Editing a nanobody against a Peribacillus recombinase

The binder, a nanobody, covers a surface of helices and adjoining loops on a recombinase family protein from Peribacillus. Every structure and binding effect here is predicted from computer-generated interfaces, not measured.

Target (possibly one domain): MLIKTVAIYNRISRDNNESEDVLLNHRTITKRLCESKSYKYKLYEEIESGGKFEERKVLLQLLKDIAQGLYDGLVVVELSRIARDNLYSQMIAKVLEENDVPIITPSRIFNLNDESDRFMFDVSLTFI

Starting binder: EVQLVESGGGLVQAGGSLRLSCVASGITRIDDILAWYRQPPGNERDWVATILAQYTILADSVKGRFTVSRDNAKNTLYLQMNSLEPEDTATYYCWDIDSDIWGQGTLVTVSS

Structure prediction before any mutation:
Amino acid sequence: MLIKTVAIYNRISRDNNESEDVLLNHRTITKRLCESKSYKYKLYEEIESGGKFEERKVLLQLLKDIAQGLYDGLVVVELSRIARDNLYSQMIAKVLEENDVPIITPSRIFNLNDESDRFMFDVSLTFI
Amino acid sequence: EVQLVESGGGLVQAGGSLRLSCVASGITRIDDILAWYRQPPGNERDWVATILAQYTILADSVKGRFTVSRDNAKNTLYLQMNSLEPEDTATYYCWDIDSDIWGQGTLVTVSS
């Protein structure tokens, strides 16, 4: 599948003592990846704090946009930033799988319709 | 402008059932991301369920007892609550995530 238009998802958590500098670094990494591959992209960025429902708003908008067919891929700095969502991990996997949207990281591309890659995503949810 | 109105709350015996409704107004809101939350007396709001397009997810505490559905023609989100327990006593709220609009809430009281 040819990847042309992607969403970038960057998330940090105040509970993990992550500063805005971490978000800026992840933004730089993911933007550079997209530029190196000539992807058109839109940024979705989220700062989670204290388990409040409002910090999920950007993720859910991203999933809605993916379900509407707006993107060929989802770019994250590492798999854990999308795979380890305590509330929505199963919905994330289902939306990506059903819409054939791979997860793109600097190190590799994960296709959740591939059993090995789906297992890697699932292991990240359960045991990492 | 989006408005949300919950209904269907009331007093019910443990083991009983209720169906809550959340009617959304605002003609462009049919595909909005909607959620059910509940606030037990004296406690914080707890997430109950989210519906996004055809996808739904429920909190572990209500899985198998509650179901969520949407009637797009009526712009209505439903929460079917079965096998109710006293711990389900709460004010139930509907939330439109896109607009950050909450309904006024509907009180559910489950007596033992």
């Amino acid at each position: 599948m040819l990847i042309k238009t992607v969403a970038i998802y960057n998330r940090i958590s105040r509970d993990n003592n992550e500063s805005e500098d971490v978000l800026l670094n992840h933004r730089t990494i993911t933007k550079r990846l997209c530029e190196s591959k000539s992807y058109k992209y839109k940024l979705y960025e989220e700062i989670e704090s204290g388990g409040k429902f409002e910090e999920r708003k950007v993720l859910l908008q991203l999933l809605k946009d993916i379900a509407q067919g707006l993107y060929d891929g989802l770019v994250v700095v590492e798999l854990s930033r999308i795979a380890r969502d305590n509330l929505y991990s199963q919905m994330i996997a289902k939306v990506l799988e059903e819409n054939d949207v791979p997860i793109i990281t600097p190190s590799r591309i994960f296709n959740l319709n591939d059993e090995s890659d789906r297992f890697m995503f699932d292991v990240s949810l359960t045991f990492i | 402008e989006v408005q949300l109105v919950e209904s269907g709350g009331g007093l019910v015996q443990a083991g009983g059932s209720l169906r809550l409704s959340c009617v959304a107004s605002g003609i462009t809101r049919i595909d909005d991301i909607l959620a059910w939350y509940r606030q037990p007396p004296g406690n914080e709001r707890d997430w109950v369920a989210t519906i996004l397009a055809q996808y739904t997810i429920l909190a572990d505490s209500v899985k198998g007892r509650f179901t969520v559905s949407r009637d797009n023609a009526k712009n209505t989100l439903y929460l079917q609550m079965n096998s109710l327990e006293p711990e389900d006593t709460a004010t139930y709220y509907c939330w439109d995530i896109d607009s950050d609009i909450w309904g006024q809430g509907t009180l559910v009281t489950v007596s033992s």

Numbering is sequential along each chain, not by an antibody scheme. Each variant edits the current lead, initially the starting binder, and is compared with it.

1. Q: What happens to predicted affinity when Tyr55Phe is introduced? A: It falls. In CDR2, Tyr55 lies against target Met91, Lys94, Val95 and Glu98 and hydrogen-bonds to Glu98 and Asn99. Phenylalanine yields no reliable pose, suggesting that the hydroxyl helps anchor the ring.

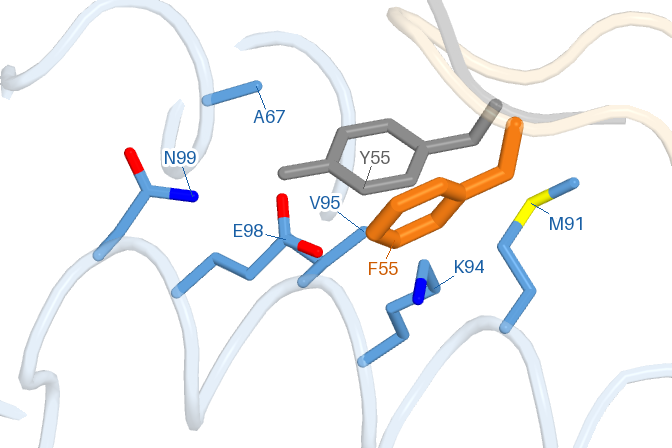
Tyr55Phe laid onto the earlier pose near target Met91, Glu98 and Asn99, with the old side chain gray, the new orange and target residues blue. Only one of the repeated predictions is pictured each time, with dashes for its possible hydrogen bonds; some don't hold up in repeat predictions, and the text doesn't count them.

2. Q: Is Thr50Ile worth pursuing? A: Not for binding, which is predicted to stay about level. This CDR2 edit trades contact and a hydrogen bond with target Tyr88 for contact with Met91, while binder Ile97 leaves target Lys57. New hydrophobic packing may offset the losses.

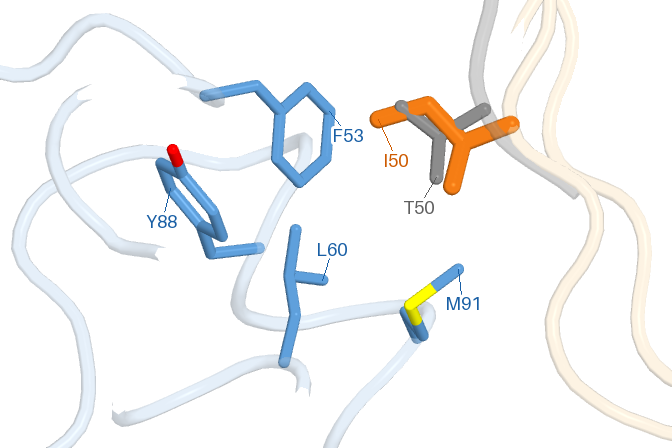
Thr50Ile with target Tyr88 and Met91.

3. Q: Does Ile97Trp weaken predicted binding? A: Yes, greatly. Ile97 in CDR3 rests against target Lys57 and Leu60. Tryptophan leaves the pose uncertain, perhaps because its ring is too bulky there.

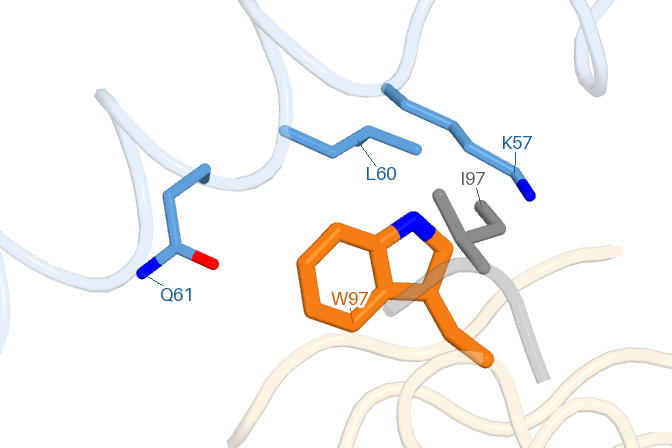
Ile97Trp with target Lys57 and Leu60.

4. Q: How does modelled affinity respond to Ile33Val+Ile57Arg? A: It drops. The shorter Val33 in CDR1 keeps target Lys64 but loses Leu60. Arg57 in CDR2 keeps target Met91 and exchanges Tyr88 for a hydrogen bond to the Leu87 backbone. Either loss of hydrophobic contact could be responsible.

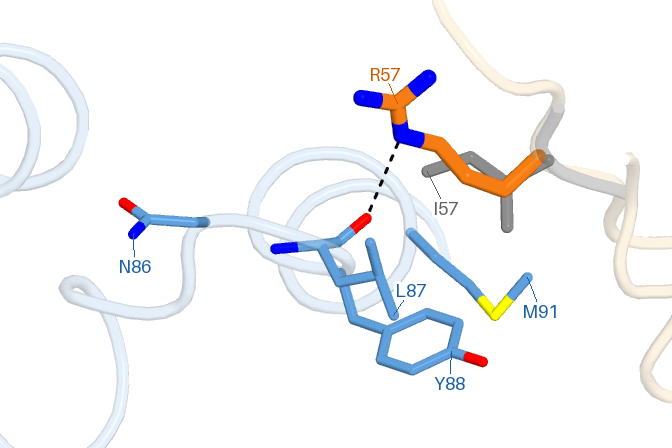
Ile57Arg with target Leu87, Tyr88 and Met91.

5. Q: Is Asp31Glu+Tyr55Ile worth pursuing? A: No, it is predicted to bind far worse. Glu31 lengthens the CDR1 side chain that forms a salt bridge with target Lys64, and Ile55 lacks tyrosine's ring and hydroxyl. No dependable pose emerges, though the earlier Tyr55Phe result makes position 55 suspect.

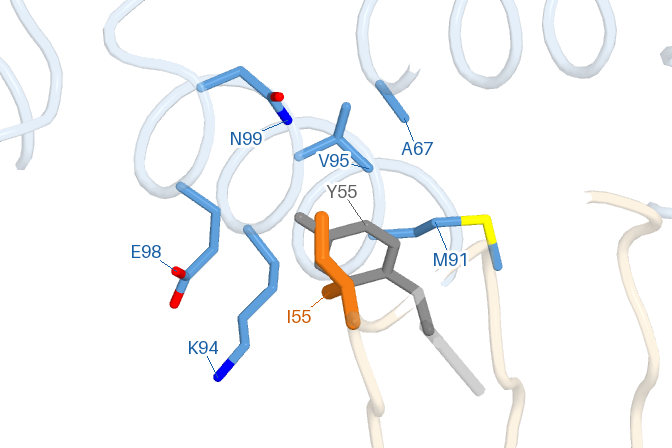
Tyr55Ile with target Met91, Val95, Glu98 and Asn99.

6. Q: Does Ile33Leu+Thr50Trp make a weaker binder? A: Yes, much weaker by prediction. Ile33 meets target Leu60 and Lys64, and Thr50 meets Tyr88. The variant cannot be placed confidently; crowding by tryptophan is plausible, but neither edit is isolated.

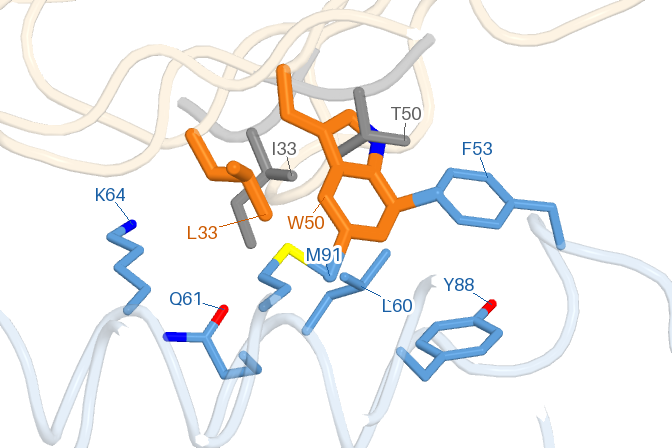
Ile33Leu+Thr50Trp with target Leu60, Lys64 and Tyr88.

7. Q: What happens to computed affinity with Ala53Leu+Trp95Glu? A: It rises, and this becomes the current lead. In CDR2, Leu53 reaches target Lys64 and Gln68, where alanine had no stable contact. In CDR3, Glu95 gives up tryptophan's contacts with target Phe53 and Glu54 and sits near the like-charged Glu55. Leucine's packing is the more obvious benefit, but the credit cannot be divided.

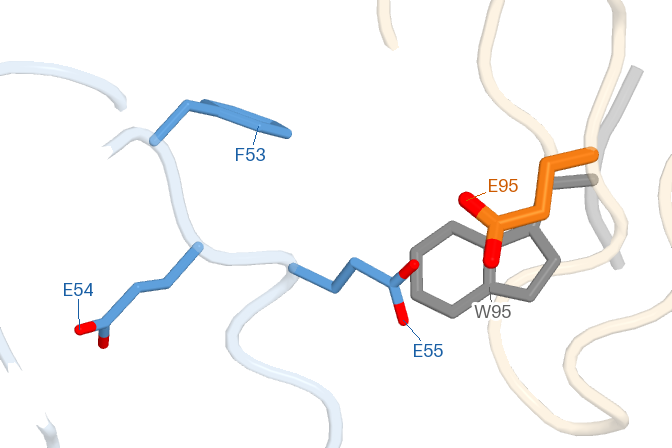
Trp95Glu with target Phe53, Glu54 and Glu55.

8. Q: Is Asp31Gln+Tyr55Met worth pursuing? A: No, expected binding is far worse. Asp31 only grazes target Lys64 in this lead, and Gln31 finds no lasting partner. Met55 retains target Lys94 and Val95 but loses Met91 and both hydrogen-bond partners, probably the larger cost. Binder Thr50 and Leu52 also lose target Tyr88 and Leu60, respectively.

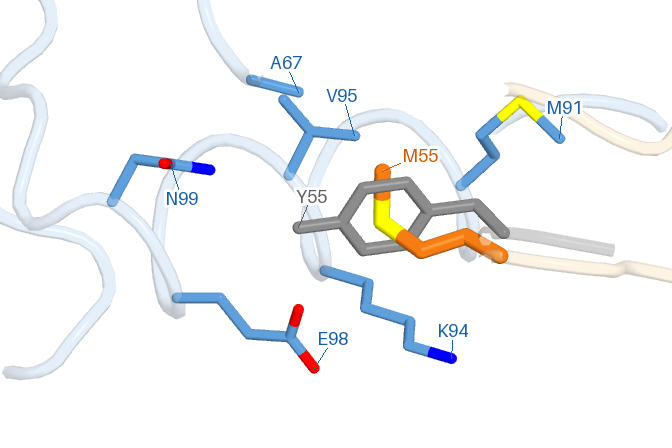
Tyr55Met with target Lys94, Val95, Glu98 and Asn99.

9. Q: Does Arg29Leu weaken modelled binding? A: No, it strengthens it, and the edit joins the current lead. Neither side chain at this CDR1 position steadily touches the target, although binder framework Trp47 gains contact with target Tyr88. Any effect seems indirect, and the contacts do not explain it.

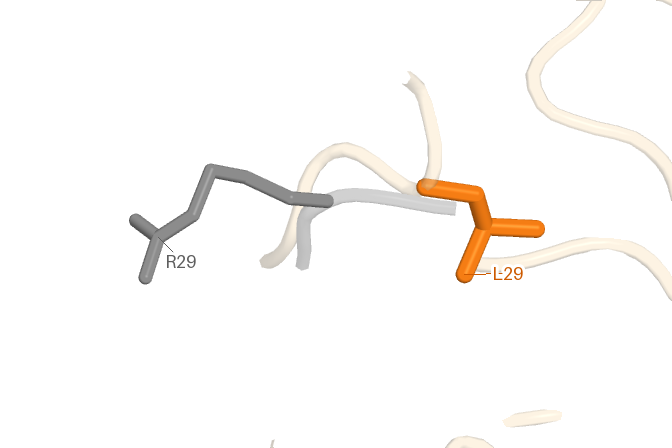
Arg29Leu, with no target residue near enough to draw.

10. Q: What does Leu53Asp do to predicted affinity? A: It falls sharply. Aspartate touches target Ala67 instead of Lys64 and Gln68. Binder Thr50 loses target Tyr88, while framework Tyr37 gains a hydrogen bond to target Glu55. A short, charged group probably substitutes poorly for leucine against the hydrocarbon parts of those long side chains.

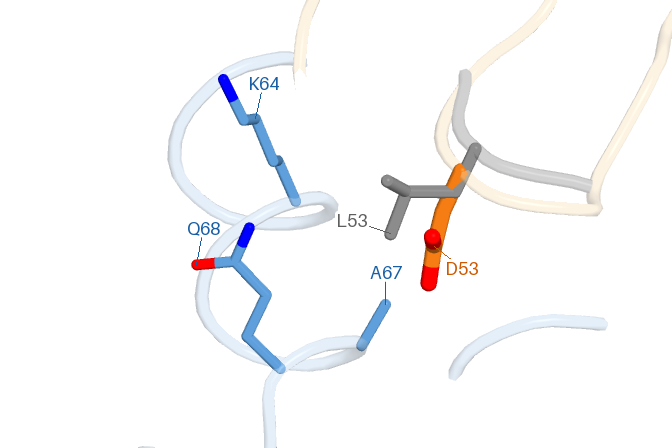
Leu53Asp with target Lys64, Ala67 and Gln68.

11. Q: Is Asp31Trp+Leu53Pro worth pursuing? A: No, it is computed to bind far worse. Trp31 preserves a backbone hydrogen bond to target Lys64, but Pro53 loses leucine's contacts. The binder shifts, pulling Trp47 and Thr50 off target Tyr88. Proline may distort CDR2, though tryptophan could contribute.

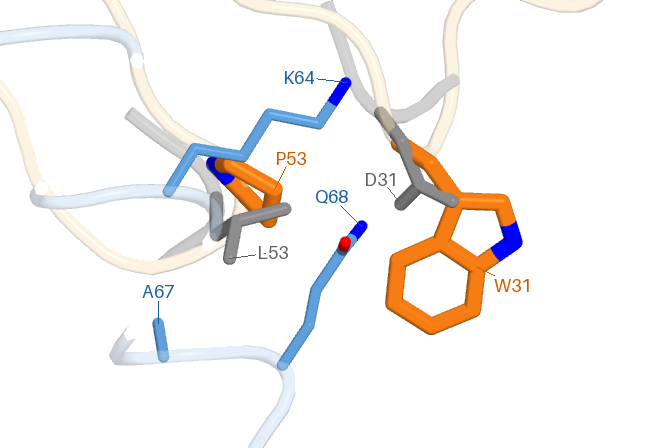
Asp31Trp+Leu53Pro with target Lys64 and Gln68.

12. Q: Does Thr50Ile+Asp98Gln make a weaker binder? A: Yes, according to the prediction. Ile50 moves from target Leu60 and Tyr88 to Phe53 and Met91. In CDR3, Gln98 replaces the salt bridge to target Lys64 with a hydrogen bond to Gln61. Thr50Ile alone is roughly neutral in the starting binder, which points tentatively to the lost charge.

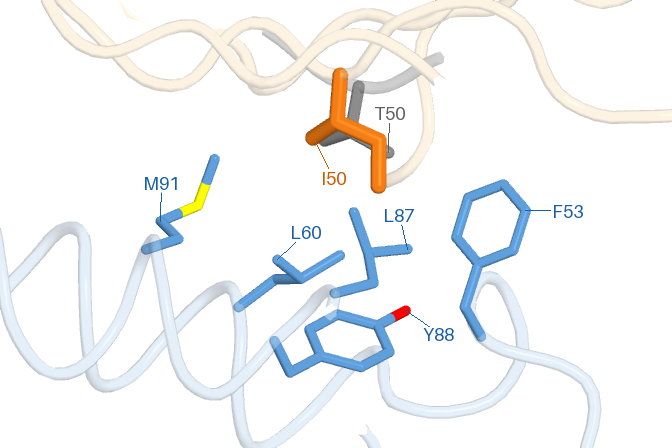
Thr50Ile with target Phe53, Leu60, Tyr88 and Met91.

13. Q: What happens to expected affinity with Ile33Tyr? A: It drops steeply. Tyrosine keeps target Leu60, loses Lys64 and reaches Tyr88 and Met91. The pose shifts, and binder Trp47 and Thr50 lose target Tyr88. The larger ring appears to gain its contacts by displacing others.

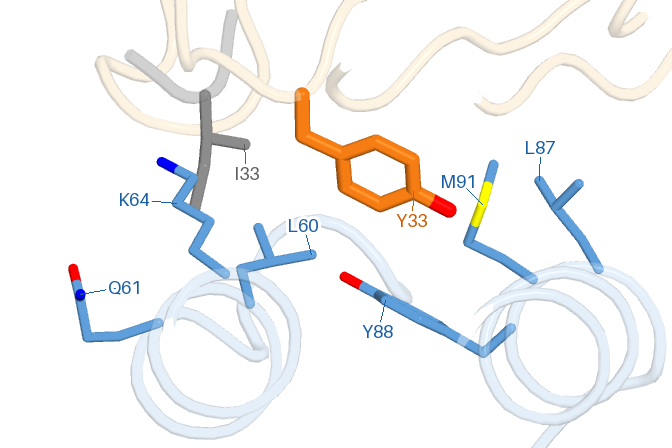
Ile33Tyr with target Leu60, Lys64, Tyr88 and Met91.

14. Q: Is Asp31Arg+Thr50Arg worth pursuing? A: No, predicted binding is far worse, with no trustworthy pose. Arg31 puts positive charge near target Lys64, and Arg50 puts a long, charged chain where threonine meets target Leu60 and Tyr88. Either could be disruptive.

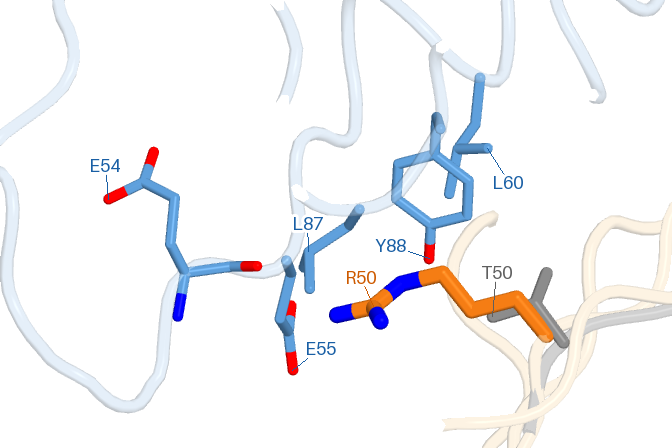
Thr50Arg laid onto the earlier pose near target Leu60 and Tyr88.

15. Q: Does Ile33Leu+Asp100Asn weaken computed binding? A: Yes. The binder repositions, carrying Leu33 from target Leu60 and Lys64 to Leu87, Tyr88 and Met91. In CDR3, Asn100 escapes repulsion from target Glu55 but forfeits a salt bridge to Lys57. Binder Asp31 gains one with target Lys64, apparently too little compensation.

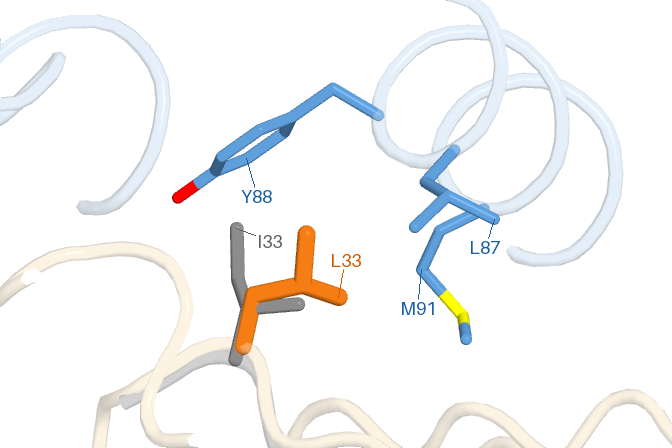
Ile33Leu, with the old binder laid onto the new pose, near target Leu87, Tyr88 and Met91.

16. Q: How does modelled affinity respond to Glu95Phe+Asp98Glu? A: It holds about steady. Phe95 has no persistent contact, shedding both repulsion from target Glu55 and a salt bridge that Glu95 makes with target Lys57 in this lead. Binder Glu98 keeps the salt bridge to target Lys64 and adds a backbone hydrogen bond with Lys57. Gains and losses may cancel.

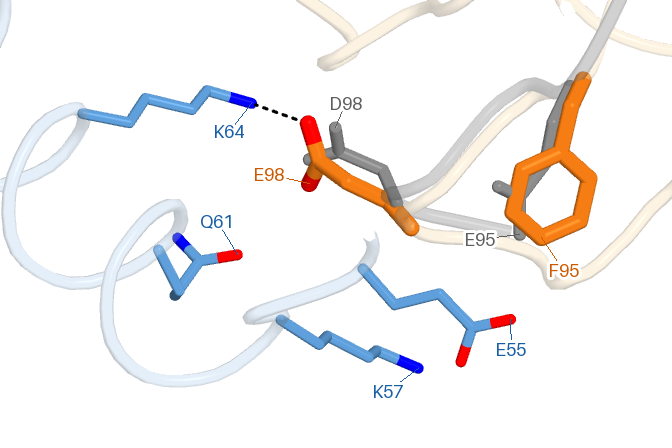
Glu95Phe+Asp98Glu with target Glu55, Lys57 and Lys64.

17. Q: Is Tyr55Arg+Ile57Asp worth pursuing? A: No, it is expected to bind far worse. In a shifted pose, Arg55 swaps all of tyrosine's partners for target Ala67. Asp57 leaves target Tyr88 and Met91 for Lys94 and the like-charged Glu98. Both charges seem ill suited to these largely hydrophobic contact sites.

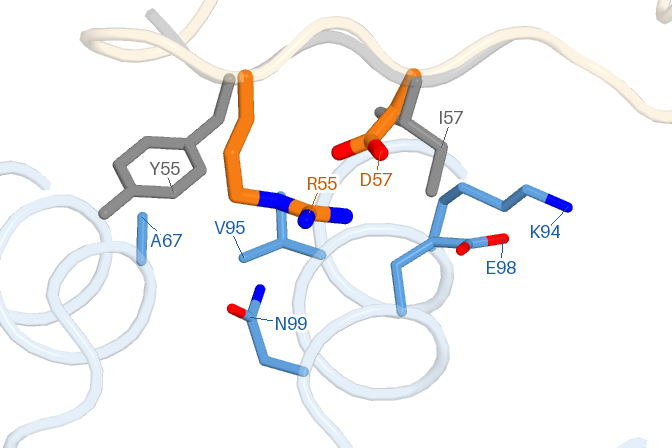
Tyr55Arg+Ile57Asp, with the old binder laid onto the new pose, near target Ala67, Lys94 and Glu98.

18. Q: Does Tyr55Leu make a weaker binder? A: Yes, in the model. Leucine keeps target Met91 and Lys94 but loses Val95 and the hydrogen bonds to Glu98 and Asn99. Binder Trp47 and Thr50 also leave target Tyr88. As with phenylalanine, hydrophobicity alone seems insufficient.

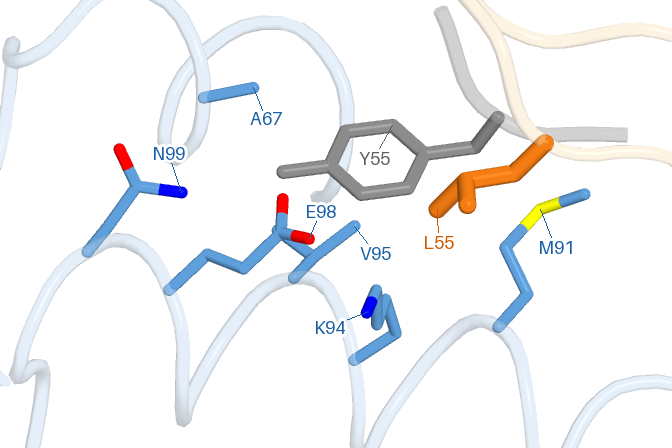
Tyr55Leu with target Met91, Lys94, Glu98 and Asn99.

19. Q: What happens to predicted affinity with Ile57Ala+Ser99Asn? A: It rises, making this the current lead. Ala57 still touches target Tyr88 and Met91, so isoleucine's bulk appears unnecessary. Binder position 99, in CDR3, has no steady partner before or after. The contacts do not reveal which edit helps.

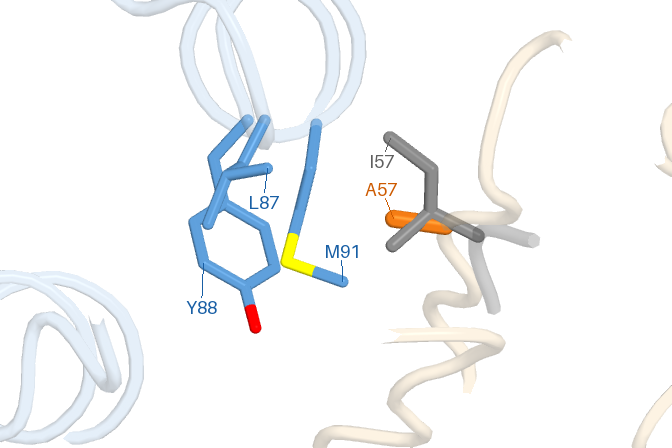
Ile57Ala with target Leu87, Tyr88 and Met91.

The best design carries Arg29Leu+Ala53Leu+Ile57Ala+Trp95Glu+Ser99Asn. It has a confidently modelled interface and is predicted to bind far better than the start.

Final binder: EVQLVESGGGLVQAGGSLRLSCVASGITLIDDILAWYRQPPGNERDWVATILLQYTALADSVKGRFTVSRDNAKNTLYLQMNSLEPEDTATYYCEDIDNDIWGQGTLVTVSS

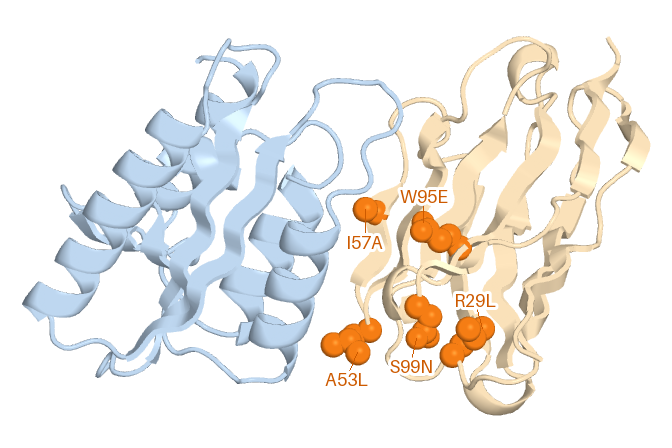
The final complex, with the target pale blue, the binder pale orange and side chains that differ from the start as orange spheres.

What does this target want? The predictions most clearly favor tyrosine at binder position 55, its ring against target Met91, Lys94 and Val95 and its hydroxyl available to Glu98 and Asn99. Around target Leu60, Tyr88 and Met91, they favor modest, uncharged binder side chains: Ile33, threonine or isoleucine at 50, and Ala57. Binder Leu52 and framework Trp47 share this patch, while Tyr37, Arg45 and Trp102 cover target Phe53, though none of these is tested by an edit.

The predictions also favor an acidic residue at binder 98 for target Lys64 and, tentatively, Asp100 and Ile97 beside target Lys57. Binder position 95 appears tolerant. Leu29 helps without direct contact, and Leu53 is preferred to aspartate, although its contacts do not persist in the final model. The changes to avoid, by these predictions, are replacing Tyr55, adding large rings at binder 33, 50 or 97, and placing charge at 50, 53 or 57, with the caution that the evidence against those changes at 50 and 57 comes only from paired edits.